# Mutating a nanobody against RsfS

This site on ribosomal silencing factor RsfS, from an Omnitrophica bacterium, posed a mixed chemical problem. Its strands and helices presented aromatic and aliphatic side chains among acidic and basic ones, so a binder had to cover greasy surface without burying a charge unpaired.

Target sequence: MLPKKIATTIRELAEDKKAEDVLILDVKKQSSFAHYFIITHGNTERHVTAIAENIASEMKKKGEPAWQVEGLRESKWVLLDFGSVVVHVFLKDIREFYALERLWGDAKRI

Starting nanobody (VHH): QVQLVESGGGLVQPGRSLRLSCAASGYTLHIFLMAWYRQAPGKQRELVASILIDGRTKYADSVKGRFTISRDNGKNTVYLQMNSLKPEDTAVYYCNVNFNDYWGQGTQVTVSS

Modelled complex:
């Protein structure tokens, strides 16, 4: 699949699990390793787990398995690496504290 | 898998300085956040300082002006320069990356006369 299609598919999968404030950043100009970052949050650790596991499972079924998944055990900040697309699923208060999306404040939003 | 190795702790007198380092090894494509925590006996682990990949820092109020966090992105290494040490700084110091599940052994800092 093309990187943009991977990113939009993952947004749909996150929304299917009621992920909040799903943000896709076009980081091709800001990043040497990814084309898109996806940033979203869940309200509880279990909600974060549900979002992350759905993305990982459904993307695997579509032939695009994650290269690496980190942080799923505690589900406070789950990172799913699809190569050209990197997904961050935060617990809400962790997202607010670190404000990671500000690192790429000039990136185009999709 | 990620491994975290803290070093640089020791026993020092009040008012002296120590420099901690922590190397992250293993495979992770992006380390956006590196942080130092500390845990004194009978207390919860607390955030001491954090640094984002773009250089933004945060400090606990109890260490502002005395401690400085820095990072070397090429080596995946975070440092904590601790000046004007006080007995209250006595703890095991741990580093962490991306607020994730992995913790190292920590390094003991003891500040005593």
């Amino acid at each position: 699949m093309l990187p943009k299609k991977i990113a939009t598919t993952i947004r749909e999968l996150a929304e299917d699990k009621k992920a909040e404030d799903v943000l896709i950043l076009d980081v091709k100009k800001q990043s040497s390793f990814a084309h898109y970052f996806i940033i979203t949050h869940g309200n509880t650790e279990r909600h974060v787990t549900a979002i992350a596991e759905n993305i990982a499972s459904e993307m695997k079924k579509k032939g695009e398995p994650a290269w690496q998944v980190e942080g799923l055990r505690e589900s406070k900040w789950v990172l799913l690496d699809f190569g050209s697309v990197v997904v961050h699923v935060f617990l809400k208060d962790i997202r607010e504290f670190y404000a990671l999306e500000r690192l790429w404040g000039d990136a185009k939003r999709i | 898998q990620v491994q975290l190795v803290e070093s640089g702790g020791g026993l020092v007198q009040p008012g002296r300085s120590l420099r901690l380092s922590c190397a992250a090894s293993g495979y992770t494509l992006h380390i956006f956040l590196m942080a130092w925590y500390r845990q004194a006996p009978g207390k919860q682990r607390e955030l001491v300082a954090s640094i984002l990949i773009d250089g933004r820092t945060k400090y606990a109020d109890s260490v502002k002006g005395r401690f400085t966090i820095s990072r070397d992105n090429g080596k995946n290494t975070v440092y904590l320069q601790m000046n004007s040490l006080k007995p209250e700084d006595t703890a095991v110091y741990y580093c962490n990356v991306n607020f994730n599940d992995y913790w190292g052994q920590g390094t003991q800092v003891t500040v005593s006369s």

All structures and binding outcomes here were computed, and none was measured in an assay. Numbering ran sequentially along each chain, not by an antibody scheme. Each variant was made from, and compared with, the best design so far, called the reference.

## D54F

Binder mutation D54F was flagged as probably looser than the reference and was dropped. In CDR2, D54 had rested against L103 on a target helix. Phenylalanine might seem the better partner for a leucine, but the variant could not be placed reliably, leaving no contacts to explain the loss.

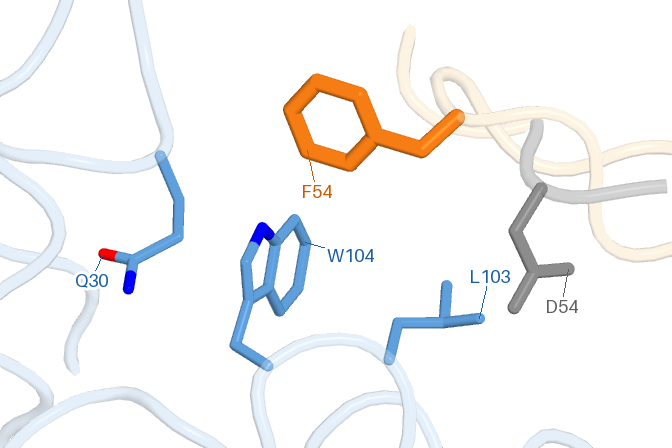
D54F beside target Q30, L103 and W104, with the old side chain gray, the new one orange and target residues blue. These views use one predicted model apiece and draw its polar contacts as dashes; a bond that most other predictions lack is treated as absent in the text.

## T28S, L52M and N98T

With T28S, L52M and N98T together, the predicted interaction was undermined, and the reference stayed. Binder T28 in CDR1 had grazed target Q68, L52 in CDR2 had grazed target Y98 and L100, and N98 in CDR3 had leaned on target W77. No dependable pose emerged, and no single mutation could be blamed.

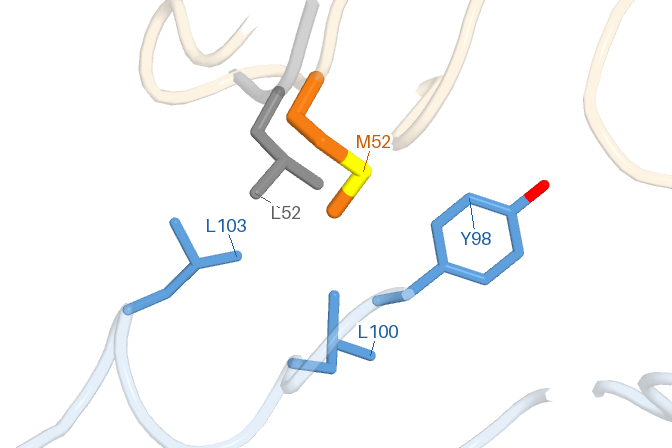
L52M near target Y98, L100 and L103.

## K58M, N98I and F99Q

Per the model, K58M, N98I and F99Q probably impaired recognition, and they were discarded. Binder K58 in CDR2 had contacted target F97, while in CDR3 N98 and F99 shared target W77, with F99 also reaching K76 and I94. The new pose was uncertain. A polar glutamine may have suited that greasy patch poorly, but it was never tested alone.

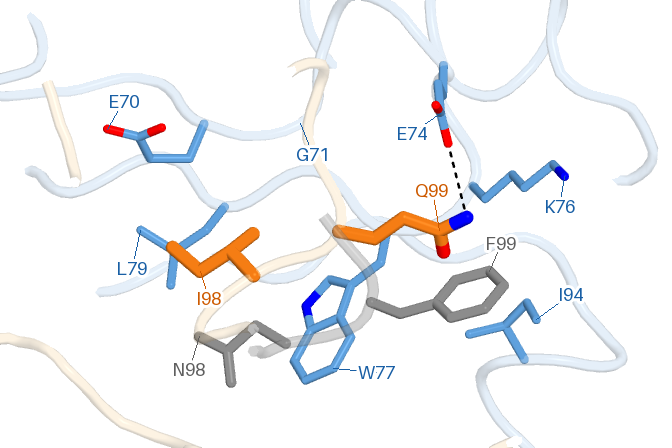
F99Q and N98I among target K76, W77, L79 and I94.

## L33S

Predicted binding strength for L33S was lower than for the reference, which stood. Binder L33 in CDR1 had spanned the rings of target W77 and Y98. The variant had no trustworthy pose, plausibly because serine was too short and polar to fill that space.

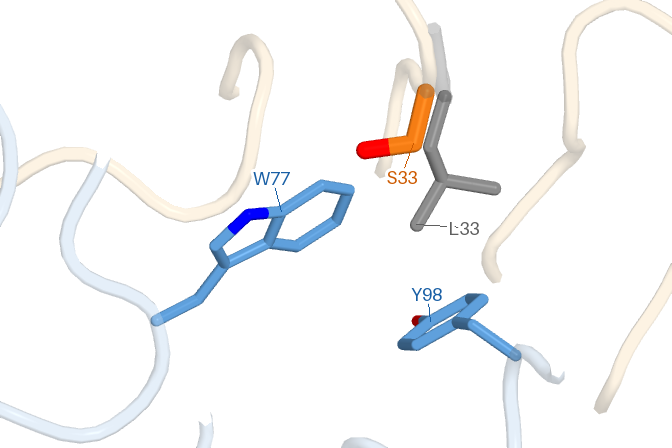
L33S beside target W77 and Y98.

## R56Y

R56Y was predicted to bind more tightly and became the reference. Binder R56 in CDR2 had sat close to another positive charge, target R102. Tyrosine instead lay against target A99 and R102, suggesting that repulsion had given way to useful packing.

Nearby, binder L47 and S50 picked up target Y98, and binder L52 reached R102. Binder F32 let go of target W104, and I53 and D54 eased off target L103.

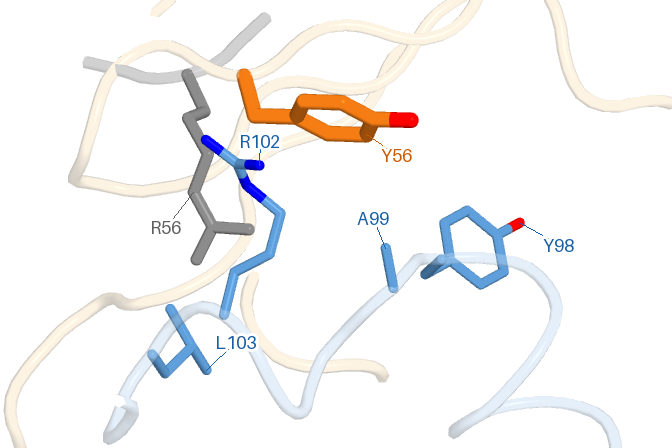
R56Y with target Y98, A99, R102 and L103.

## F99L

Due to F99L, the modelled interaction was reinforced, and the mutation was carried forward. In CDR3, phenylalanine had touched target K76, W77, I94 and Y98. Leucine kept only W77 and Y98, while binder N98 gained target L79. The shorter list of partners did not itself explain the gain, though leucine may have fitted more easily between the rings.

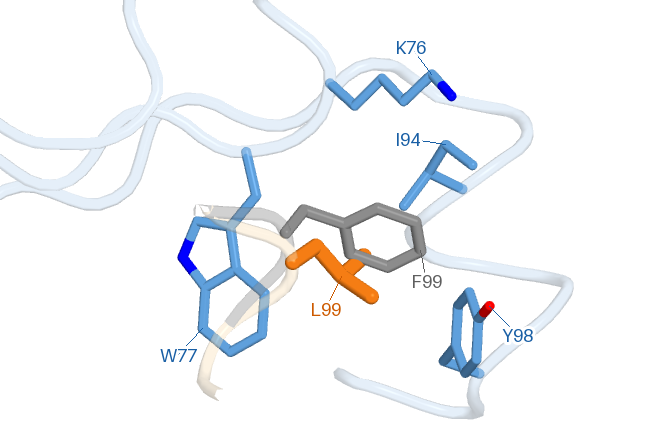
F99L among target K76, W77, I94 and Y98.

## F32W, I53L and N100Q

Per the model, F32W, I53L and N100Q probably enhanced recognition, and all were kept. In CDR1, W32 retained target F37, W77, H88 and L103, gave up F33, and added L79 and W104. CDR2 position 53 only brushed target L103, before and after.

In CDR3, N100 had scarcely reached target E70, whereas the longer Q100 lay against it and hydrogen-bonded to the backbone of target G71 and W77. Binder K58 and Y102 gained hydrogen bonds to the target's F97 backbone and E70, respectively, while binder Y37 lost its bond to target Y98. Both the broader ring and the longer amide could have helped, but their effects were not separated.

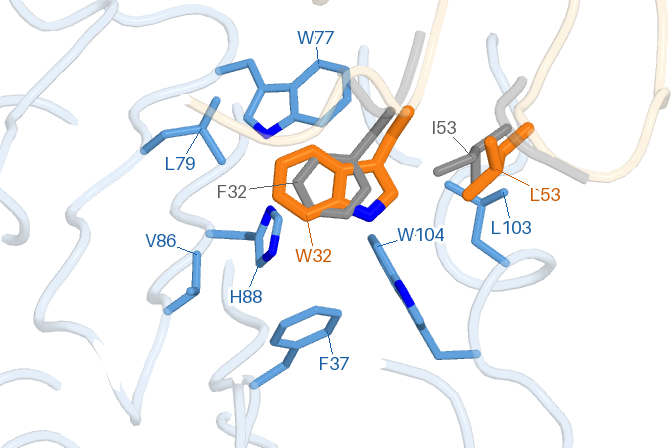
F32W and I53L with target F37, W77, L79, H88, L103 and W104.

## W32S

Computed binding strength for W32S seemed lower than for the reference, so tryptophan stayed. Serine held only target L103, abandoning F37, W77, L79, H88 and W104. Binder Y37 recovered its hydrogen bond to target Y98, without making up the difference. This largely hydrophobic pocket between strands and helix apparently needed a bulky occupant.

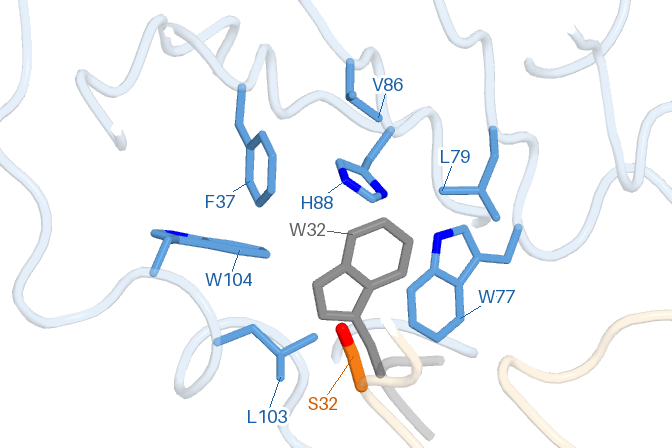
W32S facing target F37, W77, L79, H88, L103 and W104.

## D54L and Y56N

D54L with Y56N was flagged as probably far looser, and neither was kept. In CDR2, D54 had by now formed a salt bridge with target R102, against which Y56 also rested. Leucine turned to target L103, which asparagine merely grazed, and binder W32 traded target L79 and L103 for F33 and L100. Losing both the charge pair and the ring at R102 was a likely cause.

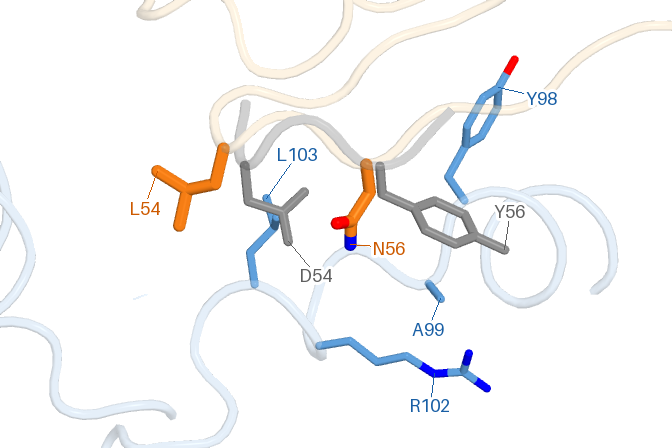
D54L and Y56N near target Y98, A99, R102 and L103.

## N98F

Due to N98F, the predicted interaction was severely undermined, and asparagine was retained. This CDR3 residue had nestled against target W77, and the phenylalanine variant found no reliable pose. Crowding was possible, but the smaller threonine and isoleucine had also appeared in losing combinations, so asparagine's particular shape or polarity may have mattered.

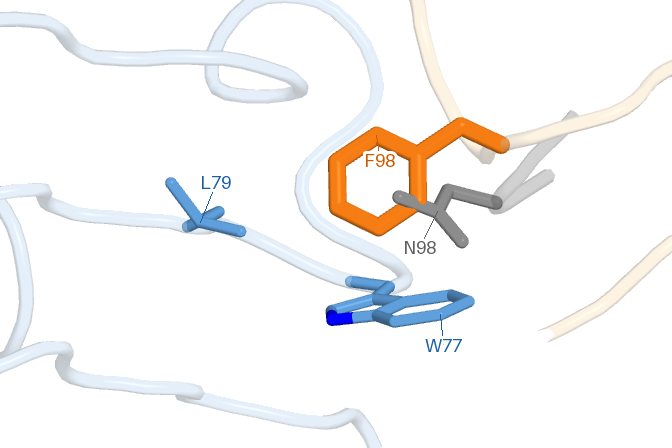
N98F beside target W77 and L79.

## D101H

Per the model, D101H probably left recognition intact, and the reference was unchanged. In CDR3, D101 had made a salt bridge with target R73 while sitting near the negative E74. Histidine hydrogen-bonded to both and lay against R73. Giving up an attraction and a repulsion together may have been an even trade.

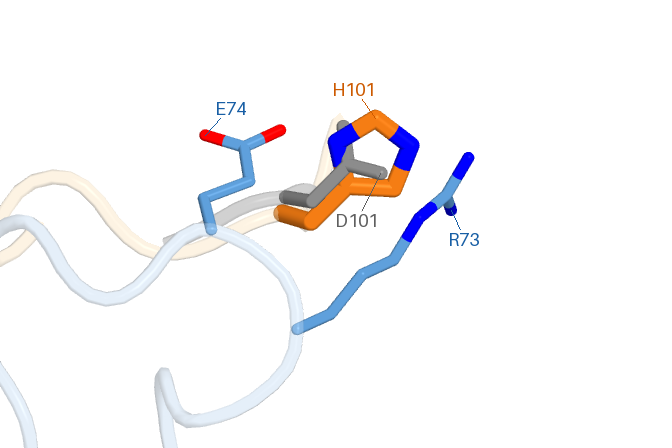
D101H with target R73 and E74.

## T28Y and H30G

Predicted binding strength for the T28Y and H30G variant was higher, making it the reference. In CDR1, T28 had hydrogen-bonded to target Q68, yet Y28 found no lasting partner. H30 had lacked one too, and G30 only skimmed target F33.

Binder L29 shifted from target E70 to F33, and binder Y27 and Q100 also lost packing against E70. These contacts did not explain the gain, although glycine may have let the loop bend more freely.

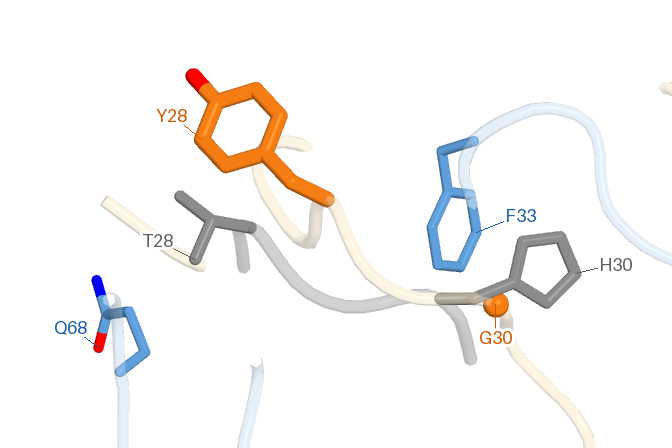
T28Y and H30G near target F33 and Q68.

## L33P

L33P was predicted to be much looser and was rejected. Leucine had sat against target W77 and Y98, and the proline variant could not be positioned with confidence. As with serine, losing leucine's reach probably hurt. Proline also lacks a backbone NH and may have distorted the chain beside binder W32.

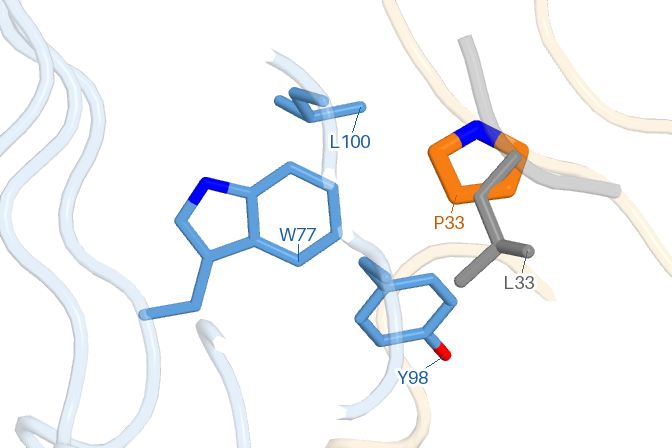
L33P beside target W77, Y98 and L100.

## L29F

Due to L29F, the computed interaction was reinforced, and this variant became the reference. In CDR1, leucine had touched target F33 and L79. Phenylalanine left F33 and spread across the target's strand residues Q68, E70, L79, D81 and V86.

Binder Y27 and Q100 regained their packing against E70, and Y28 settled against D81. The flat ring seemed to suit this surface, where even polar side chains offered carbon stems to lean on.

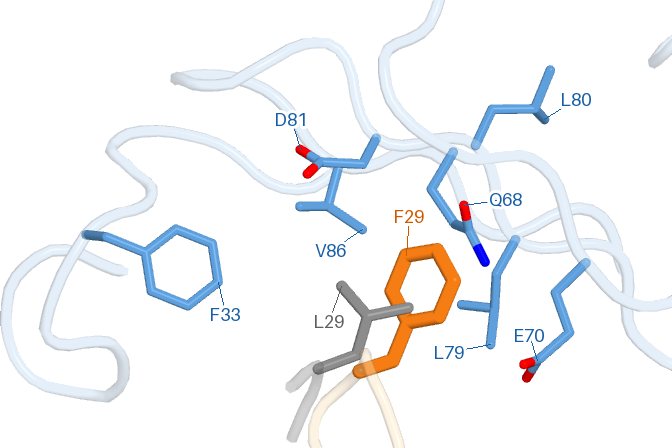
L29F with target F33, Q68, E70, L79, D81 and V86.

## F29K and Y102D

Per the model, F29K and Y102D probably impaired recognition greatly, and both were dropped. Binder K29 formed a salt bridge with target D81 and touched F33, but surrendered the rest of the ring's footprint. In CDR3, D102 lost tyrosine's hydrogen bond and packing with target E70, and binder Y27 also disengaged from E70. The new charge pair apparently could not repay these losses, and aspartate may have been repelled by the glutamate.

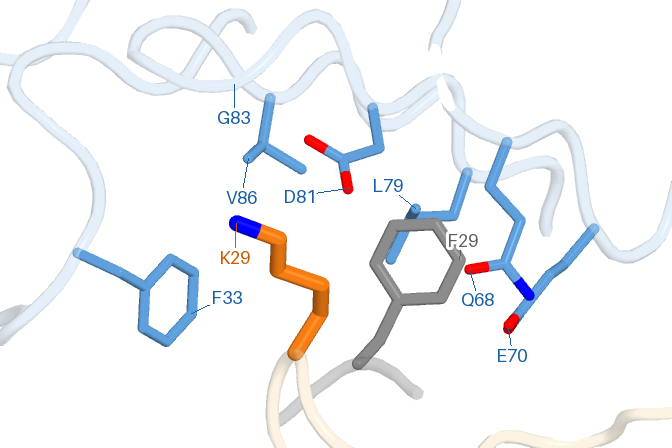
F29K among target F33, Q68, E70, L79 and D81.

## Y28H, F29V and Q100F

Modelled binding strength for Y28H, F29V and Q100F together was far lower, so the reference held. Binder Y28 had hydrogen-bonded to target D81, F29 had covered the strands, and Q100 had bonded to target backbone. No credible pose was found. Valine offered less surface and phenylalanine's side chain could not replace glutamine's hydrogen bonds, but each mutation's share of the loss was unknown.

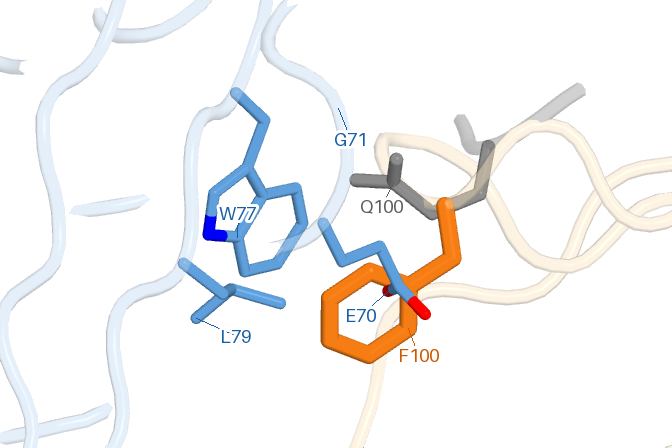
Q100F, overlaid on the reference pose, near target E70, G71, W77 and L79.

## Y27L, L52P and Q100N

Y27L, L52P and Q100N were flagged as probably far looser in combination and were set aside. Binder Y27 in CDR1 had hydrogen-bonded to target E70, L52 had rested on target R102 and L103, and Q100 had reached the backbone of target G71 and W77. With the new pose unresolved, a missing hydroxyl, a strained CDR2 and a shorter amide all remained possible causes.

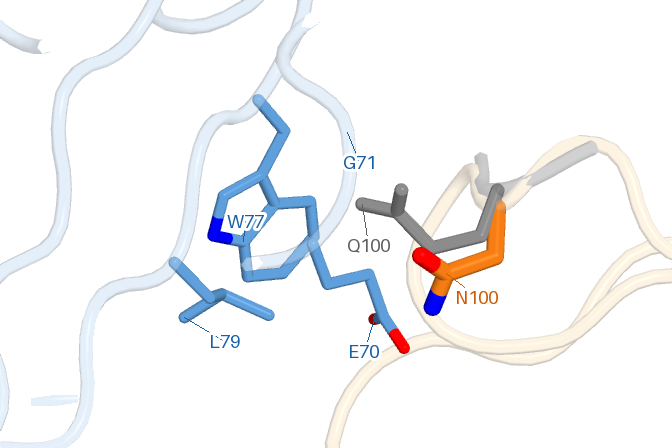
Q100N, overlaid on the reference pose, beside target E70, G71, W77 and L79.

## Y28I

Due to Y28I, the expected interaction was undermined, and tyrosine stayed. In CDR1, Y28 had lain against target Q68 and D81 and hydrogen-bonded to the latter. Isoleucine kept only Q68, presumably lacking both the length and the hydroxyl to engage the carboxylate.

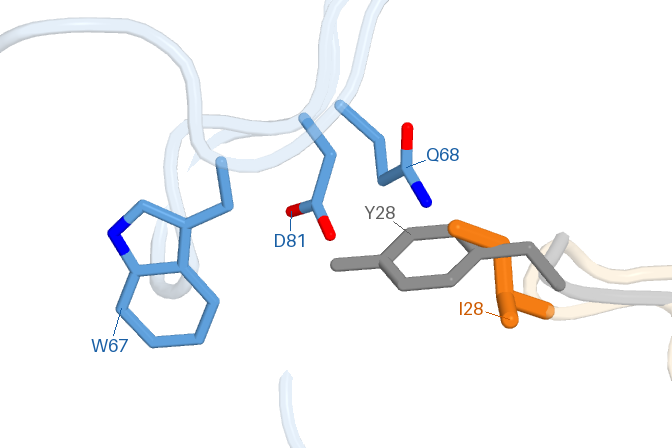
Y28I with target W67, Q68 and D81.

## T28Y, L29F, H30G, F32W, I53L, R56Y, F99L and N100Q

The best design overall was the reference established by L29F. It carried all these mutations, had a confidently modelled interface and was predicted to bind far better than the start.

Final sequence: QVQLVESGGGLVQPGRSLRLSCAASGYYFGIWLMAWYRQAPGKQRELVASILLDGYTKYADSVKGRFTISRDNGKNTVYLQMNSLKPEDTAVYYCNVNLQDYWGQGTQVTVSS

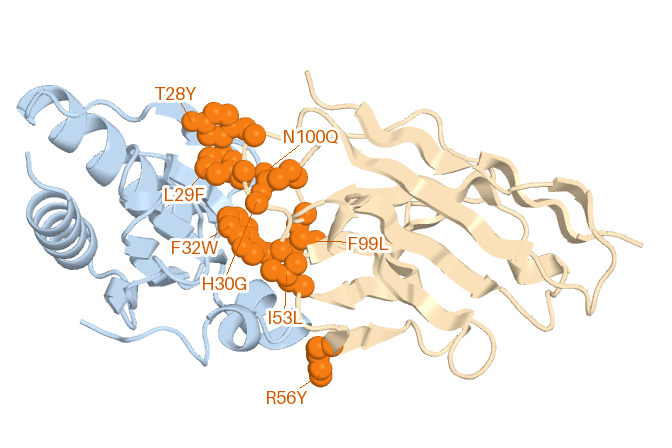
The whole final complex, with the target pale blue, the binder pale orange and side chains that differ from the start as orange spheres.

## What this target wanted from a binder

The predictions favored a hydrophobic center around target W77, L79 and Y98. The binder supplied it with a large aromatic at 32, phenylalanine at 29 and leucines at 33 and 99, with asparagine retained at 98.

Around that center, they favored polar groups with enough reach. Binder Y27 and Y102 hydrogen-bonded to target E70, Y28 to target D81, and Q100 to target backbone, while binder D54 and Y56 offered target R102 an opposite charge and a ring. Binder position 101 accepted either aspartate or histidine.

The predictions disfavored serine at binder position 32, serine or proline at 33, phenylalanine at 54 or 98, and arginine at 56 facing target R102. Combinations that stripped the binder's polar partners from target E70, R102 or the backbone near W77 fared especially poorly.